The site on prefoldin subunit beta asks a binder to handle three kinds of chemistry at once: a helix crowded with glutamates and lysines, an adjoining hydrophobic patch, and a strand with exposed backbone groups.

Target: MAQIPPSLQDLVNRFNQAQAQLQSVLLRKQQYEAELKEVEKALAEIEKLPQDAKIYKSVGNFLIPQTKDAALQELKERKELLELHAKTLTRQESMLREQIDKLRDEINKELGKLRGGAQEAAKGGS

Starting nanobody: DVQLVESGGGLVQPGGSLRLSCAASGFIDDIYRMGWFRQAPGKEREFIGSIFVSVNIIFYAVSEKGRFTISRDNSKNTLYLQMNSLRPEDTAVYYCAARPFSDTPPYEWYWGQGTLVTVSS

Every structure and binding effect here was computed, not measured. Numbering is sequential along each chain, rather than by antibody convention. Mutations are always in the binder, and each mutant was built on and compared with the current lead, initially the starting nanobody.

## Mutant 1

V55M with F59W was predicted to bind more weakly. Binder V55 had rested against target L75, and F59 against target L49 and A53. The larger replacements may have crowded these spots, but no reliable pose emerged to show it.

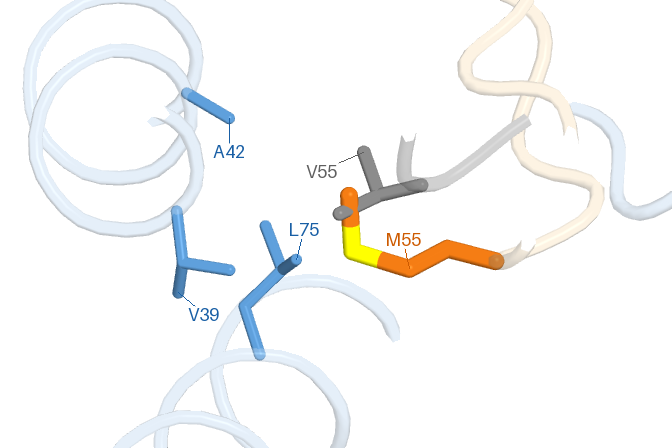
V55M near target V39, A42 and L75, with the old side chain gray, the new one orange and target residues blue. In every panel, a dashed line is a polar contact in that particular model; the text follows the consensus of the predictions, so the two can differ.

## Mutant 2

R33K, F52Y and I58F together ranked lower. Binder R33 had formed a salt bridge with target E45, F52 had covered target A42, E45 and I46, and I58 had paired backbones with target Y56. The mutant's placement was uncertain, and no single mutation could be blamed.

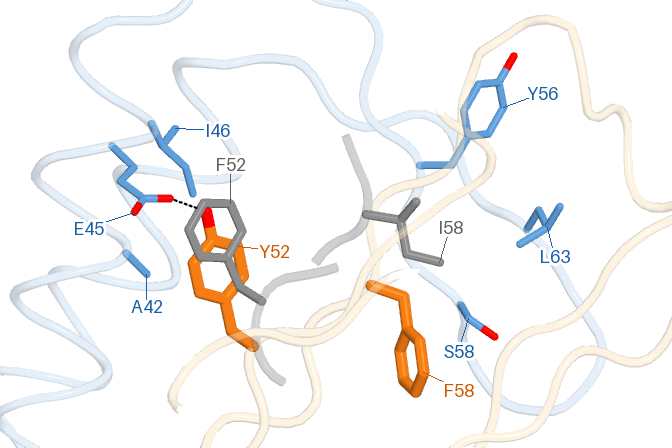
F52Y and I58F with target A42, E45, I46 and Y56.

## Mutant 3

V55Y alone was predicted to impair binding. No dependable model resulted, but the space valine occupied beside target L75 was probably too small for an aromatic ring.

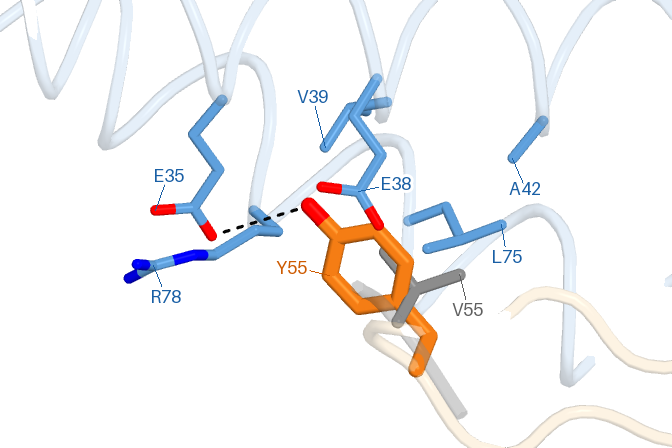
V55Y among target E38, V39, L75 and R78.

## Mutant 4

R99G plus Y107D was predicted to be damaging. Both original residues had contacted target E45, the arginine through a salt bridge. Losing that charge pairing was a plausible cause, though the new geometry remained unresolved.

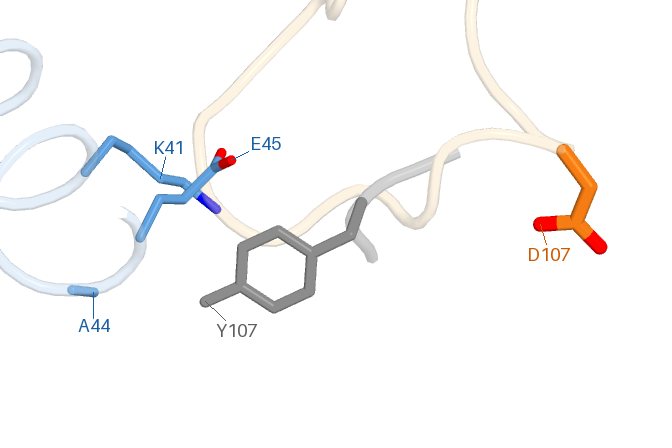
Y107D, laid onto the current lead's pose, near target K41 and E45.

## Mutant 5

F101N was predicted to be tolerated, ranking about level, and was not kept. Phenylalanine had lain across target K37, E38 and K41; asparagine still touched K37 and hydrogen-bonded to K41. Those bonds may have offset the reduced packing and contacts lost elsewhere.

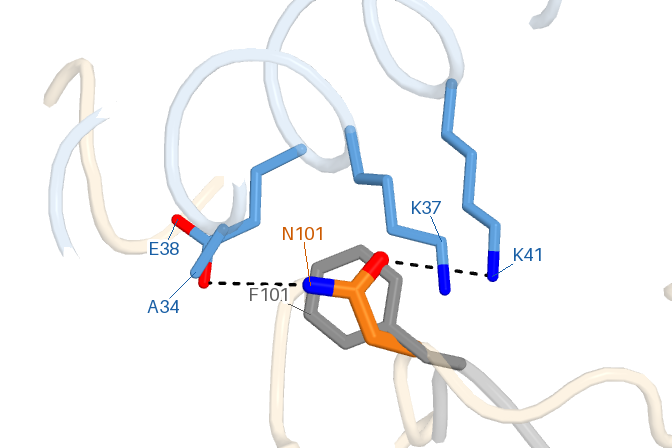
F101N beside target K37, E38 and K41.

## Mutant 6

With F52Y and F59R, the nanobody was predicted to bind worse and could not be placed reliably. Both phenylalanines had covered largely nonpolar surface, and a charged arginine seemed a poor partner for target L49 and A53.

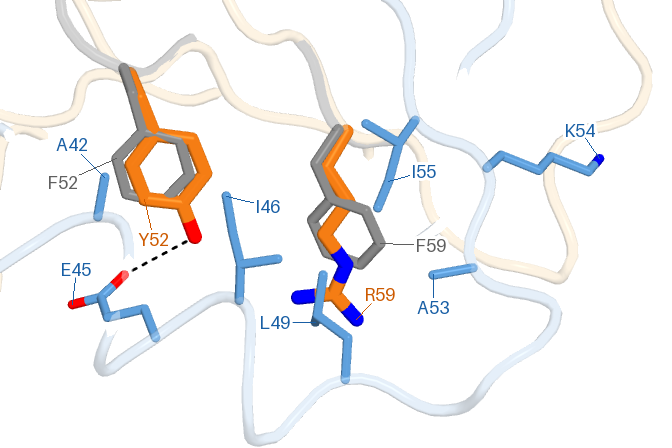
F52Y and F59R with target A42, I46, L49 and A53.

## Mutant 7

The pair S54D and Y107E ranked lower. Binder S54 had hydrogen-bonded to target E38, while Y107 had leaned on target E45. Each mutation brought a carboxylate toward a glutamate, suggesting repulsion, although no trustworthy pose confirmed it.

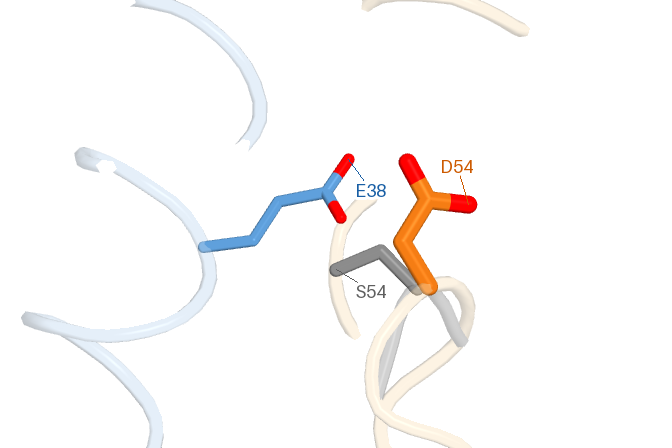
S54D beside target E38.

## Mutant 8

F101A was predicted to bind far more tightly and became the current lead. Alanine kept contact with target K37 and E38 but gave up K41. Binder Y107 now reached that lysine, and Y32 reached target E38. Removing the rigid ring may have let neighbouring side chains settle against the helix, though these modest changes hardly explained so large a gain.

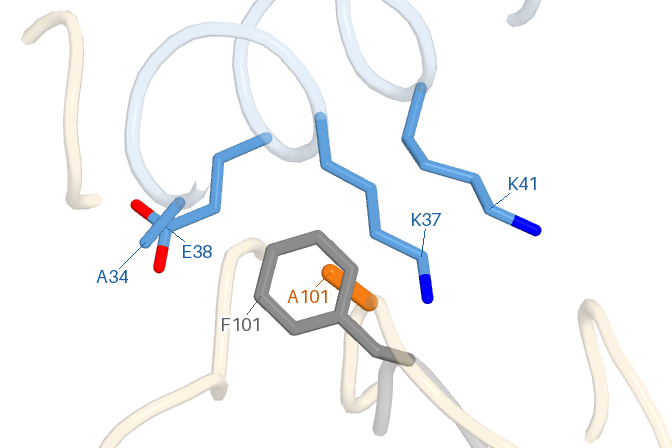
F101A against target K37, E38 and K41.

## Mutant 9

Adding F52Y and S54R was predicted to impair binding. Tyrosine kept the ring's contacts and added a hydrogen bond to target E45. Arginine traded serine's hydrogen bonds with target E38 and R78 for an E38 salt bridge, while binder I57 lost touch with target I46. The attractive new bonds apparently did not repay the losses.

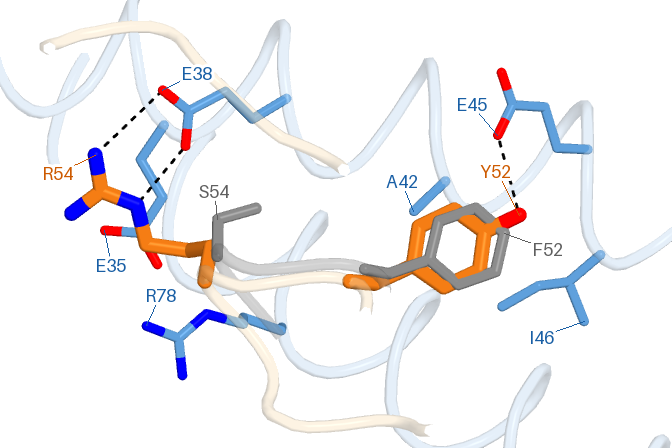
F52Y and S54R with target E38, E45, I46 and R78.

## Mutant 10

F52M with N56L ranked far lower, yielding no credible complex. Methionine removed the flat ring covering target A42 and I46. Binder N56 had bonded to target S58 through the backbone, which leucine could also do in principle, so any harm there may have come through local conformation.

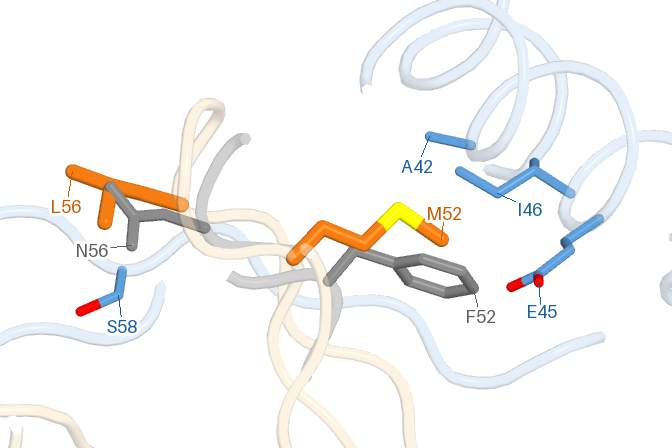
F52M and N56L near target A42, I46 and S58.

## Mutant 11

R99G by itself was predicted to bind far more weakly. It deleted a salt bridge and packing with target E45, and the pose became uncertain. That charge pair was probably an anchor, although glycine may also have loosened CDR3.

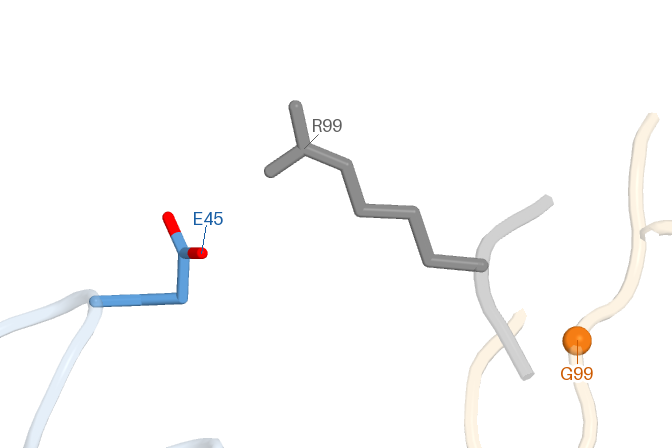
R99G opposite target E45.

## Mutant 12

Y32E, R33Y and F59D were predicted to be severely damaging, and no convincing arrangement was found. Target E45 stood to lose a hydrogen bond from binder Y32 and a salt bridge from R33 while gaining an acidic neighbour. Aspartate also put charge where a ring had covered target L49.

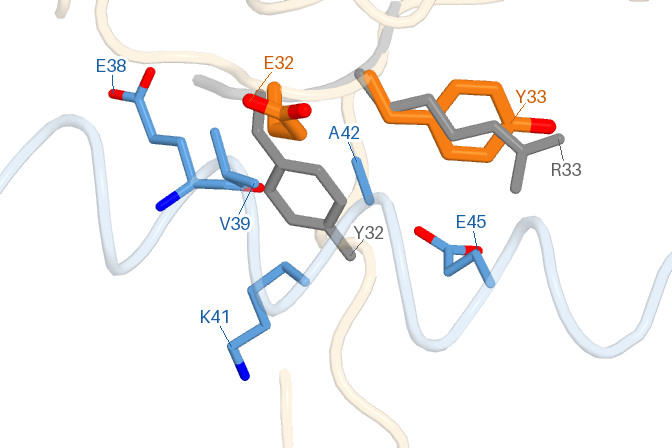
Y32E and R33Y, superimposed on the current lead's pose, near target E38, K41 and E45.

## Mutant 13

Combining F52R, I58P and Y107W gave a design predicted to bind far worse. Proline lacks the amide hydrogen used in strand pairing, threatening the link to target Y56. Arginine brought charge to target A42 and I46, and tryptophan added bulk near target K41 and E45. Without a reliable pose, all three remained suspects.

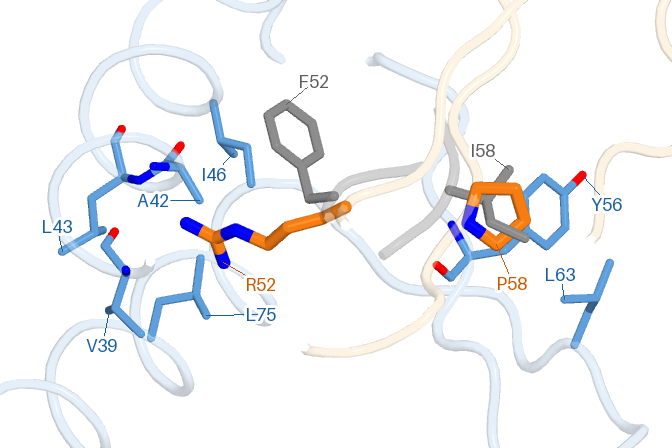
F52R and I58P, laid onto the current lead's pose, near target A42, I46 and Y56.

## Mutant 14

F52Y, S54R and V55T were predicted to be advantageous, and all three entered the current lead. Binder Y52 hydrogen-bonded to target E45, and R54 lay along target A34 and E35, forming a salt bridge with E38. Threonine exchanged valine's contact with target L75 for hydrogen bonds to E38. Binder V53 also gained a backbone bond to that glutamate, and D103 a salt bridge with target K41.

Only V55T separated this design from mutant 9. A hydroxyl on a valine-sized side chain plausibly completed the polar network around target E38.

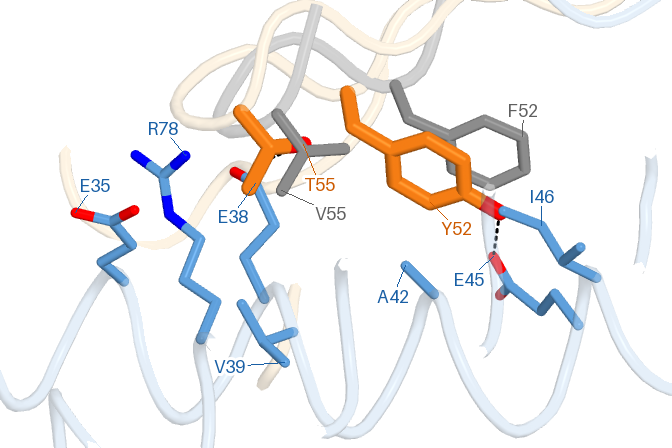
F52Y and V55T with target E38, A42, E45 and I46.

## Mutant 15

A101L with Y107D ranked higher and became the current lead. Alanine had by now touched only target K37, whereas leucine spanned A34, K37 and E38. Binder F59 also gained target I46, while V53 lost its backbone bond. Neither residue at binder position 107 made steady contact, so leucine's packing was the likelier contributor, though it was not tested alone.

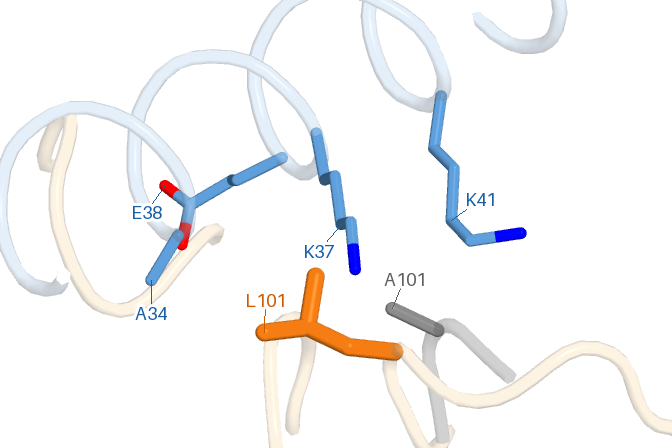
A101L against target A34, K37 and E38.

## Mutant 16

R54H, I57W and L101E were predicted to weaken binding greatly. Histidine kept hydrogen bonds to target E38 but lost the salt bridge, and glutamate touched only target K37. Tryptophan reached well beyond target L75, including to strand residues I55 through K57, yet binder Y52 lost target I46. The bulky ring may have gained its contacts at its neighbours' expense.

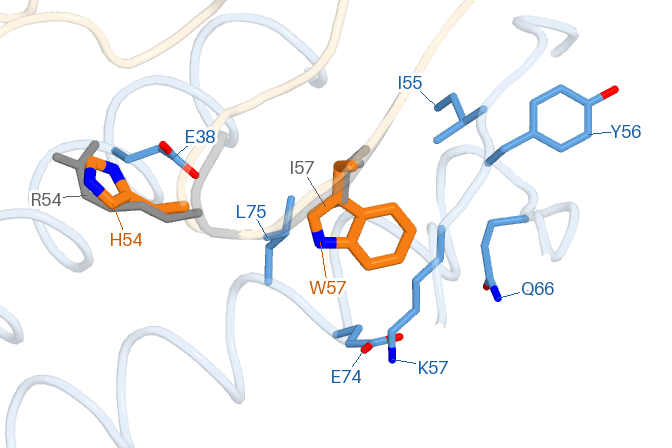
I57W and R54H with target E38, I55, K57 and L75.

## Mutant 17

D29S, T55V and P106L left the ranking essentially unchanged and were not kept. Binder positions 29 and 106 made no steady contact before or after. Valine lost the hydroxyl's bond to target E38, kept the backbone bond, and met target L75 and R78. Packing seemingly compensated, suggesting that threonine's earlier advantage depended on its surroundings.

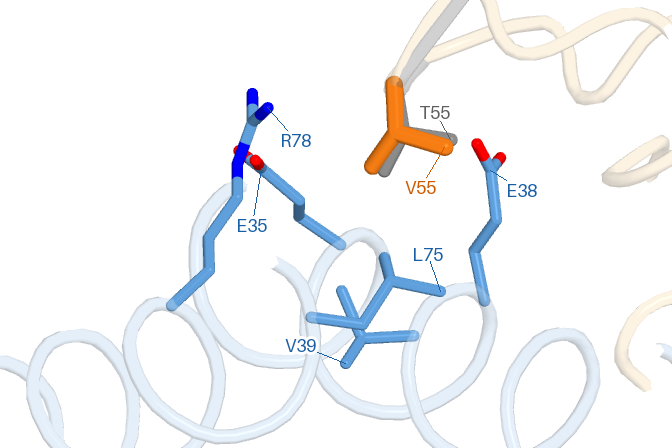
T55V near target E38, L75 and R78.

## What the predictions favor

The best design was mutant 15, which carried F52Y, S54R, V55T, F101L and Y107D and ranked far higher than the start, with a confidently modelled interface.

Final sequence: DVQLVESGGGLVQPGGSLRLSCAASGFIDDIYRMGWFRQAPGKEREFIGSIYVRTNIIFYAVSEKGRFTISRDNSKNTLYLQMNSLRPEDTAVYYCAARPLSDTPPDEWYWGQGTLVTVSS

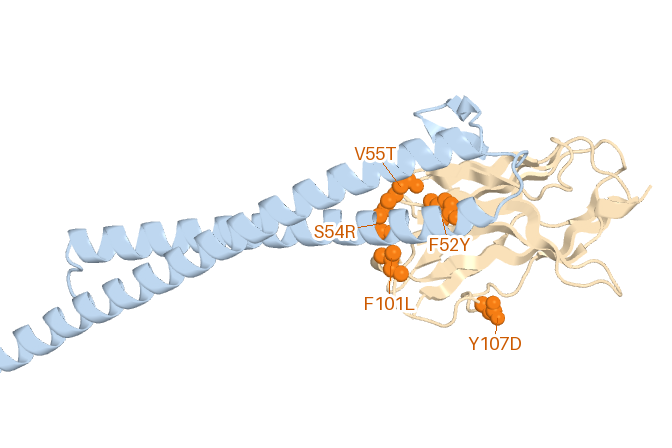
The final complex, with the target pale blue, the binder pale orange and side chains differing from the start as orange spheres.

The predictions favor surrounding two target glutamates with cations and hydrogen-bond donors: binder R33, R99, Y32 and Y52 for E45, and binder R54 with T55 for E38. They also favor nonpolar cover for target A42, I46, L49 and L75, supplied by the binder's ring at 52, I57 and F59. The backbones of binder N56, I58 and Y60 should stay free to pair with target S58, Y56 and K54. Binder position 55 suits a compact threonine or valine, and 101 an aliphatic alanine or leucine.

The clearest things to avoid are losing binder R99 and placing a large ring at 55. Acids facing the target's glutamates, charges on its hydrophobic patch, tryptophan at binder 57 and proline in the pairing strand also accompanied weaker predicted binding, although each was tested only in combination.